# Minibinder swaps against a Dysgonomonas Hint domain-containing protein

The target is a Hint domain-containing protein from unclassified Dysgonomonas.

Target sequence: MTNKALLFIITSFLCINITAQSDNVVSHCLAAGTQIRMWDDTMKDIENIQVGDSIMSFDVETQKYSTSKVKKVYSVMHSRLIRITLANDMQILTTYDHPFLSTNGWKSLDPNRTKSYKRYDDVEQYNIGDNLLYYDIVTTNYSTIKSIDGITTPTKTYSLELEGDGAFIANSFLVGQE

Starting binder: SLDELLADFELNEEERRGVARMRARIEKVLAALGKSEADLTPAERERVEEMREAARQWIERNR

Structure prediction before any mutation:
């Protein structure tokens, strides 16, 4: 009698915990207002991206642009972000761990955390002076990180998961998906 | 060309508008370069062909 009641309580507790754990996965994210390059080379704010939208993607292995469907959209409030500013004055507001494509592969400001996500086992840290890739309508180009500034205002942020493994284009930066 | 790439599709109204947007974007790329398509470098031509293929892939998303 008591053993069955104890086992039932433990089983119920475990089910609740499993569900809660799946809801608490923290992902790398980009601030609301970040502009996503669509398949037709127009831009849409990240908060307006919907599952099934076709966005521009970049295949890191082949170095070619393509189109990918958005598979999932994630939204999370973050209290600490950074603003990356490039020498050409491009800017993006992002989490510390968000992966950016550079002239030397994937980089983030917190590579240990970025490595905990799928896809980024070889990520390294970027620093001022490193070259990040950006989409130029004519070509893939790069610019140097000029500054990195901390932002502590709570901000709604978003992340995208795509069909396939490509990067996507956010404020013209080539960035990692979930 | 975009017309050639899409020759086998019967486009609905949404698809026609999307193709028109992509055609206009390609025209803007050429204008920014100050070039006709015949004068593009191999890399620039590849980018324009990627833009055309993106339109084709977008149309196929519903098929």
């Amino acid at each position: 009698m008591t053993n069955k009641a104890l086992l039932f309580i433990i089983t119920s507790f475990l089910c609740i915990n499993i569900t809660a754990q799946s809801d608490n996965v923290v992902s790398h994210c980009l601030a609301a207002g970040t502009q996503i390059r669509m398949w037709d080379d127009t831009m849409k704010d990240i908060e307006n991206i919907q599952v099934g939208d076709s966005i521009m993607s970049f295949d890191v292995e082949t170095q070619k642009y393509s189109t990918s469907k958005v598979k999932k959209v994630y939204s999370v409030m973050h209290s600490r972000l950074i603003r990356i500013t490039l020498a050409n004055d491009m800017q993006i507001l992002t989490t510390y761990d968000h992966p950016f494509l550079s002239t030397n592969g994937w980089k983030s400001l917190d590579p240990n955390r970025t490595k905990s996500y799928k896809r980024y086992d070889d990520v390294e840290q970027y620093n001022i002076g490193d070259n990040l890739l950006y989409y130029d309508i004519v070509t893939t180009n790069y610019s140097t990180i000029k500054s990195i500034d901390g932002i502590t205002t709570p901000t709604k942020t978003y992340s995208l998961e795509l069909e396939g493994d490509g990067a996507f284009i956010a404020n013209s930066f080539l960035v990692g998906q979930e | 060309s975009l017309d050639e790439l899409l020759a086998d599709f019967e486009l609905n109204e949404e698809e026609r508008r999307g193709v028109a947007r992509m055609r206009a974007r390609i025209e803007k790329v050429l204008a920014a370069l100050g070039k006709s398509e015949a004068d593009l470098t191999p890399a620039e031509r590849e980018r324009v062909e990627e833009m055309r293929e993106a339109a084709r892939q977008w149309i196929e998303r519903n098929r």

Nothing here is measured; every structure and outcome is a computed prediction.

## R47F

The predicted interface after R47F is far less stable than the starting one. On binder helix 3, R47 lies against target Y135 and hydrogen-bonds to it, whereas the mutant has no reliable placement. A rigid ring may fit poorly where a flexible chain can adapt.

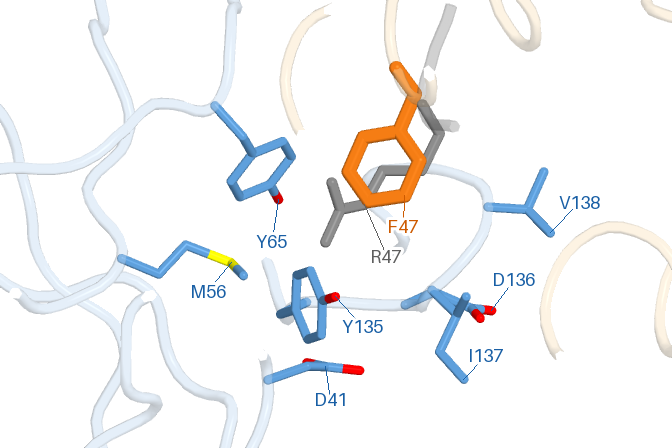
R47F near target Y65, Y135 and V138, with the old side chain gray, the new one orange and target residues blue. Dashes in these pictures mark polar contacts in a single prediction; the text follows the consensus of the predictions, so the two can differ.

## R21Y/E50I/A55Q

This mutant is predicted to bind far less tightly than the start. The swaps remove binder R21, which pairs with target D40, and E50, which rests on target K64 and Y65, while enlarging A55 beside target W39. No convincing complex forms, and the three effects cannot be separated.

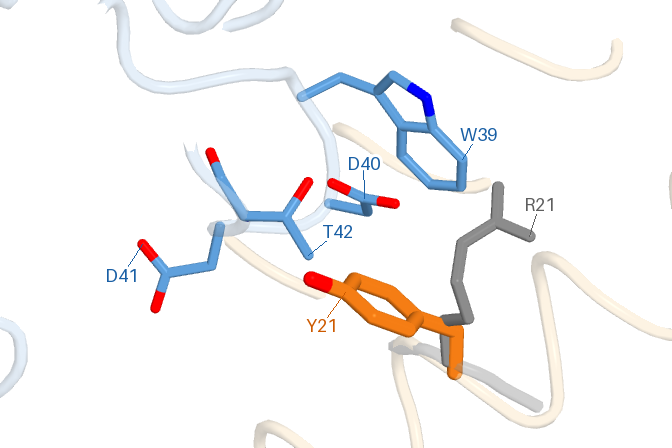
R21Y, overlaid on the earlier pose, near target W39, D40 and D41.

## R61E

The prediction places R61E about level with the start, which stays the best design so far. Near the end of binder helix 3, glutamate keeps arginine's contact with target K69 and adds hydrogen bonds to target S54 and K69, with no evident benefit.

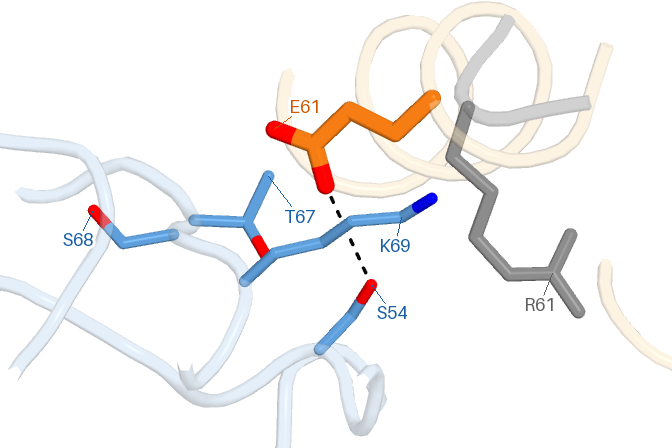
R61E beside target S54 and K69.

## A43T/R61D

The predicted affinity of A43T/R61D exceeds that of the start, and both swaps are kept. Binder D61 still touches target K69 and adds a backbone hydrogen bond to it; position 43 makes no lasting contact before or after. An acid may suit the nearby lysine, but R61E was neutral, so charge alone seems insufficient. Neither swap can be credited individually.

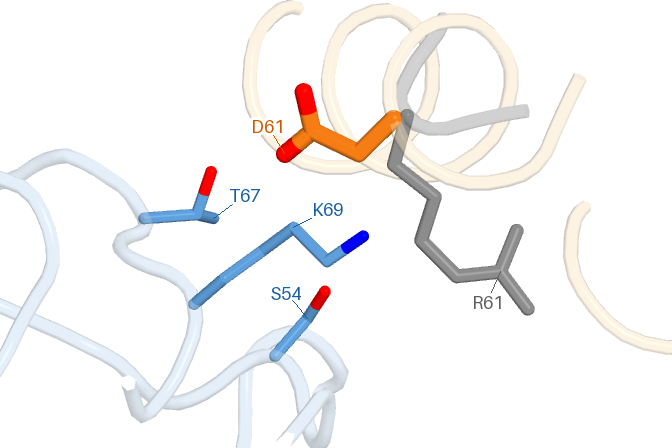
R61D beside target S54, T67 and K69.

## V29K

Predicted affinity goes up with V29K, which is carried forward. On binder helix 2, valine touches only target I137. Lysine lies along target I137 and V138, hydrogen-bonds to the I137 backbone and forms a salt bridge with target D41. Its long hydrocarbon stem and charged tip probably serve both surfaces, outweighing repulsion from target R37.

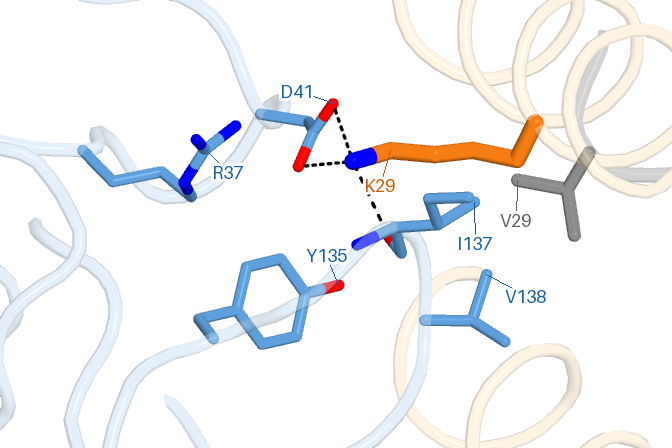
V29K among target R37, D41, I137 and V138.

## R16E/A32S/Q57R

The modelled interface after these swaps is less stable than in the best design so far. Binder position 16 has no persistent contact, S32 keeps alanine's contact with target I137, and R57 trades a graze of target T67 for a hydrogen bond to S66. These contacts do not explain the decline.

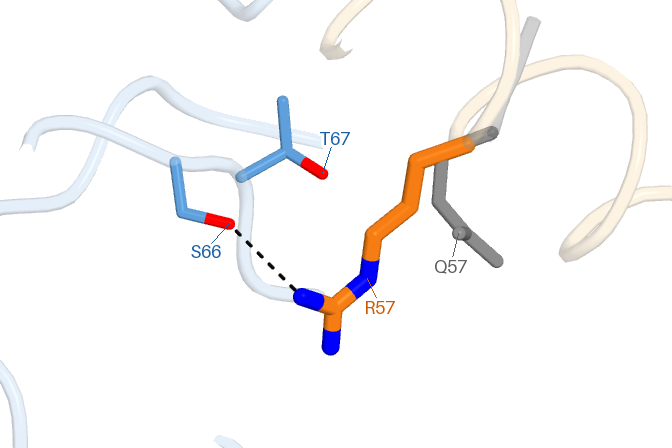
Q57R beside target S66 and T67.

## E50W

The E50W mutant is expected to bind less tightly than the best design so far. Binder E50 rests against target K64 and hydrogen-bonds to the Y65 backbone; tryptophan instead lies on target S66 and T67. Binder R21 also loses its salt bridge to target D40. The new packing apparently cannot replace these polar contacts.

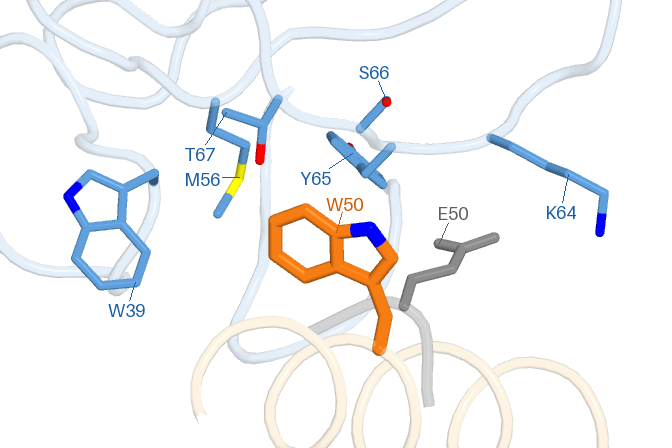
E50W near target K64, Y65, S66 and T67.

## K29P/W58Y

The computation places K29P/W58Y far below the best design so far, with no dependable binding mode. Proline removes the lysine that reaches target D41 and I137, and may distort binder helix 2. Tyrosine offers target W39 a smaller ring than binder W58 does. Either could be responsible.

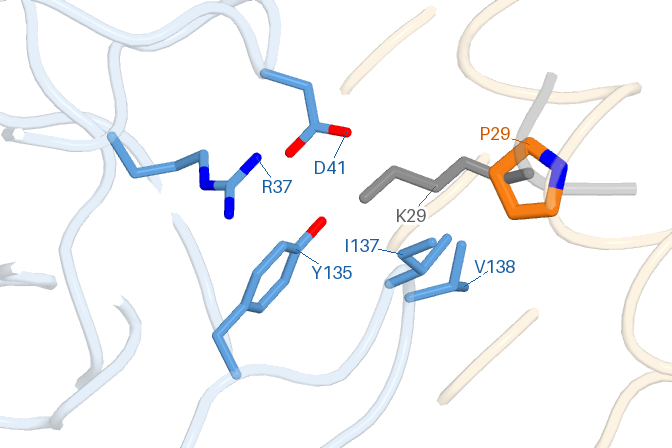
K29P near target D41, I137 and V138.

## K29F

The predicted affinity of K29F trails that of the best design so far. Phenylalanine still covers target I137 and V138 but loses the D41 salt bridge and the hydrogen bond to the I137 backbone. Together with valine, this suggests that hydrophobic contact supplies only part of lysine's value.

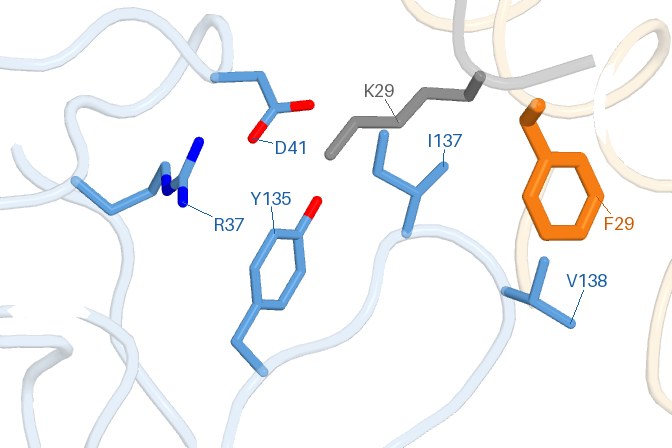
K29F among target R37, D41, I137 and V138.

## M51F

Predicted affinity drops sharply with M51F. On binder helix 3, M51 sits against target D41, while the mutant cannot be placed with confidence. This spot probably accommodates flexible methionine more readily than a broad ring.

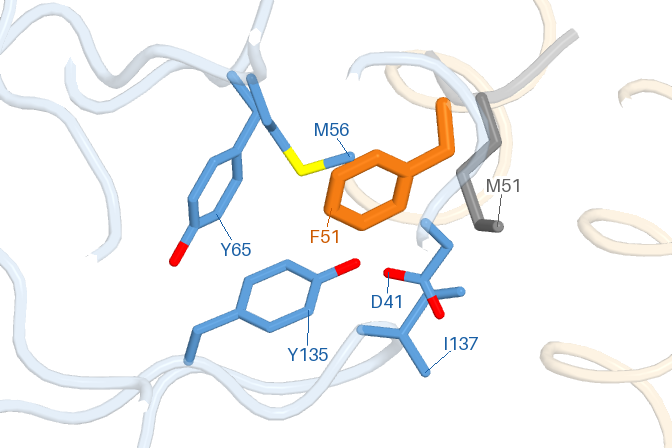
M51F near target D41, M56 and Y65.

## R25D/A32V

The modelled interface after R25D/A32V is far less stable, and no trustworthy pose emerges. Binder R25 holds target D41 through a salt bridge and a hydrogen bond to its backbone, so aspartate likely turns attraction into repulsion. Valine at binder position 32 may also crowd target I137; neither effect is isolated.

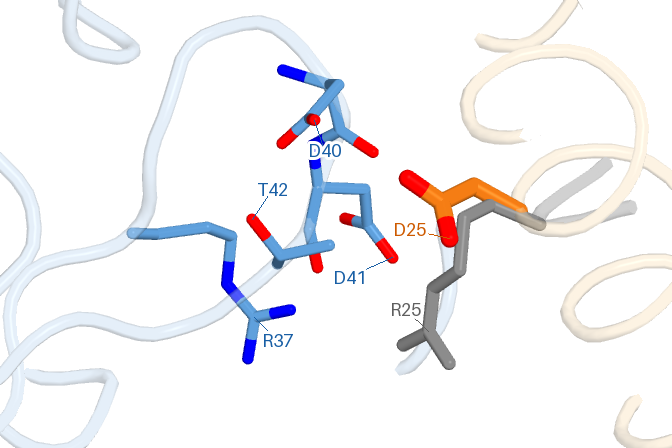
R25D, overlaid on the earlier pose, near target R37, D40 and D41.

## E46Y/E50A

This mutant is predicted to bind less tightly than the best design so far. Binder Y46 touches target K64 without glutamate's salt bridge, and A50 no longer reaches target K64 or Y65. That lysine seems to favor acidic neighbors, although each swap's share is unknown.

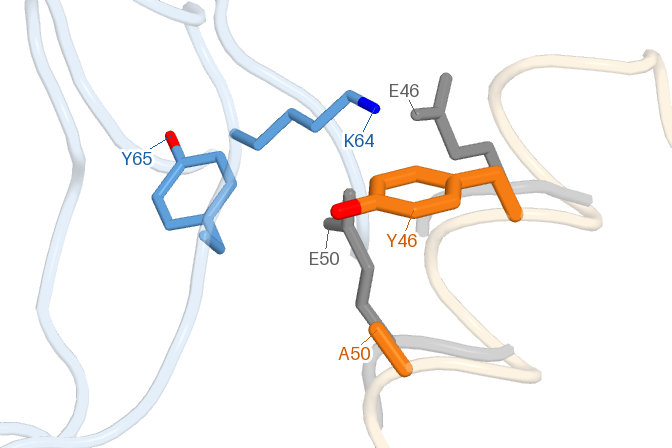
E46Y/E50A beside target K64 and Y65.

## G18A/A32S

The prediction puts G18A/A32S below the best design so far. On binder helix 2, A18 settles against target W39, which glycine only skims, but S32 loses steady contact with target I137. Binder L33 and R47 also lose interactions with target V138. Serine may suit this hydrophobic loop poorly, though it is never tested alone.

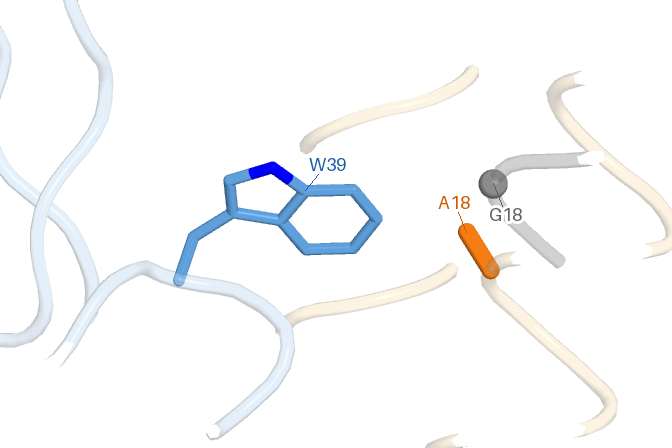
G18A beside target W39.

## A55L

The computed affinity of A55L roughly equals that of the best design so far, and the swap is not kept. Leucine makes fuller contact with target W39, but binder M22 loses that ring and binder R21 loses its salt bridge to target D40. Gains and losses plausibly cancel.

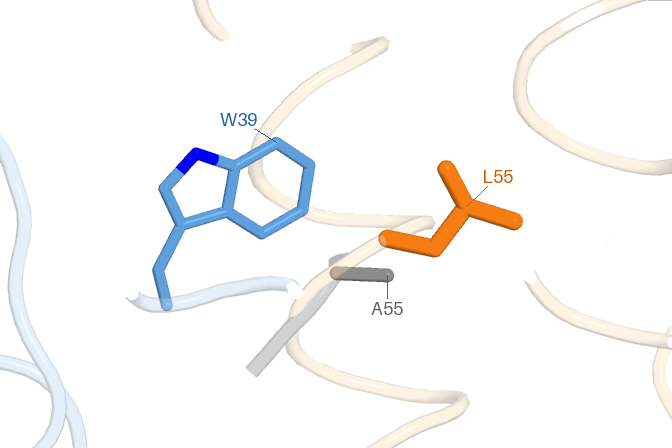
A55L beside target W39.

## G18A/R23K/R47G

Predicted affinity rises sharply with G18A/R23K/R47G, and all three swaps are kept. Binder A18 meets target W39, while position 23 has no steady partner. G47 gives up arginine's packing and hydrogen bonds around target Y65, Y135 and V138, only brushing V138, and binder T43 and E44 now reach target T139. Removing bulk may let helix 3 settle closer, which would also fit R47F, but no swap here is isolated.

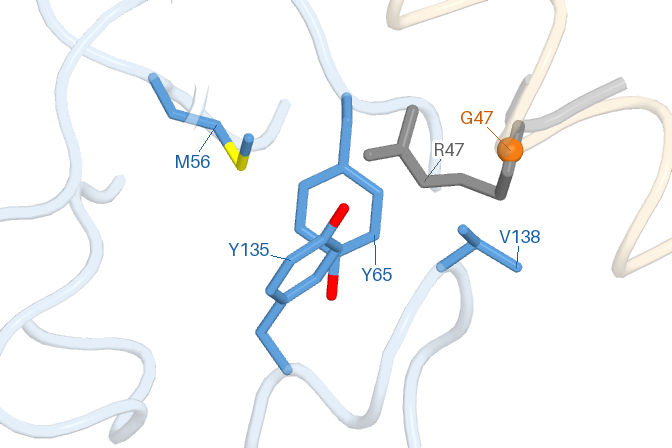
R47G near target Y65, Y135 and V138.

## Final design: G18A/R23K/V29K/A43T/R47G/R61D

The last mutant is the best overall, with a confidently modelled interface and far better predicted binding than the start.

Final binder: SLDELLADFELNEEERRAVARMKARIEKKLAALGKSEADLTPTEREGVEEMREAARQWIEDNR

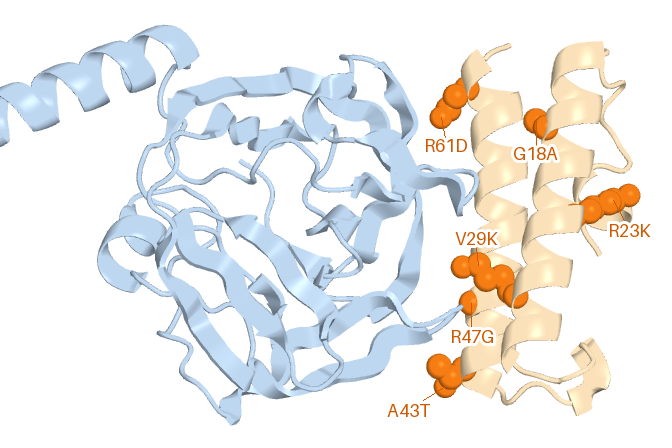
The final complex, with the target pale blue, the binder pale orange and side chains changed from the start as orange spheres.

## What the predictions favor

On binder helix 2, the predictions favor long, positive side chains at 21, 25 and 29, facing target D40 and D41. Lysine at 29 has the clearest support, combining a salt bridge with packing along target I137 and V138. Nonpolar binder residues surround these charges: A18, M22 and helix 3's W58 meet target W39, while A32 and L33 meet target I137.

On binder helix 3, they favor glutamates at 46 and 50 beside target K64, and flexible methionine at 51. Binder T43, G47 and D61 are supported only in combination with other swaps.

They disfavor aromatic rings at binder positions 29, 47, 50 and 51. Proline at 29, aspartate at 25 and serine at 32 also look best avoided, though that evidence comes only from combined swaps.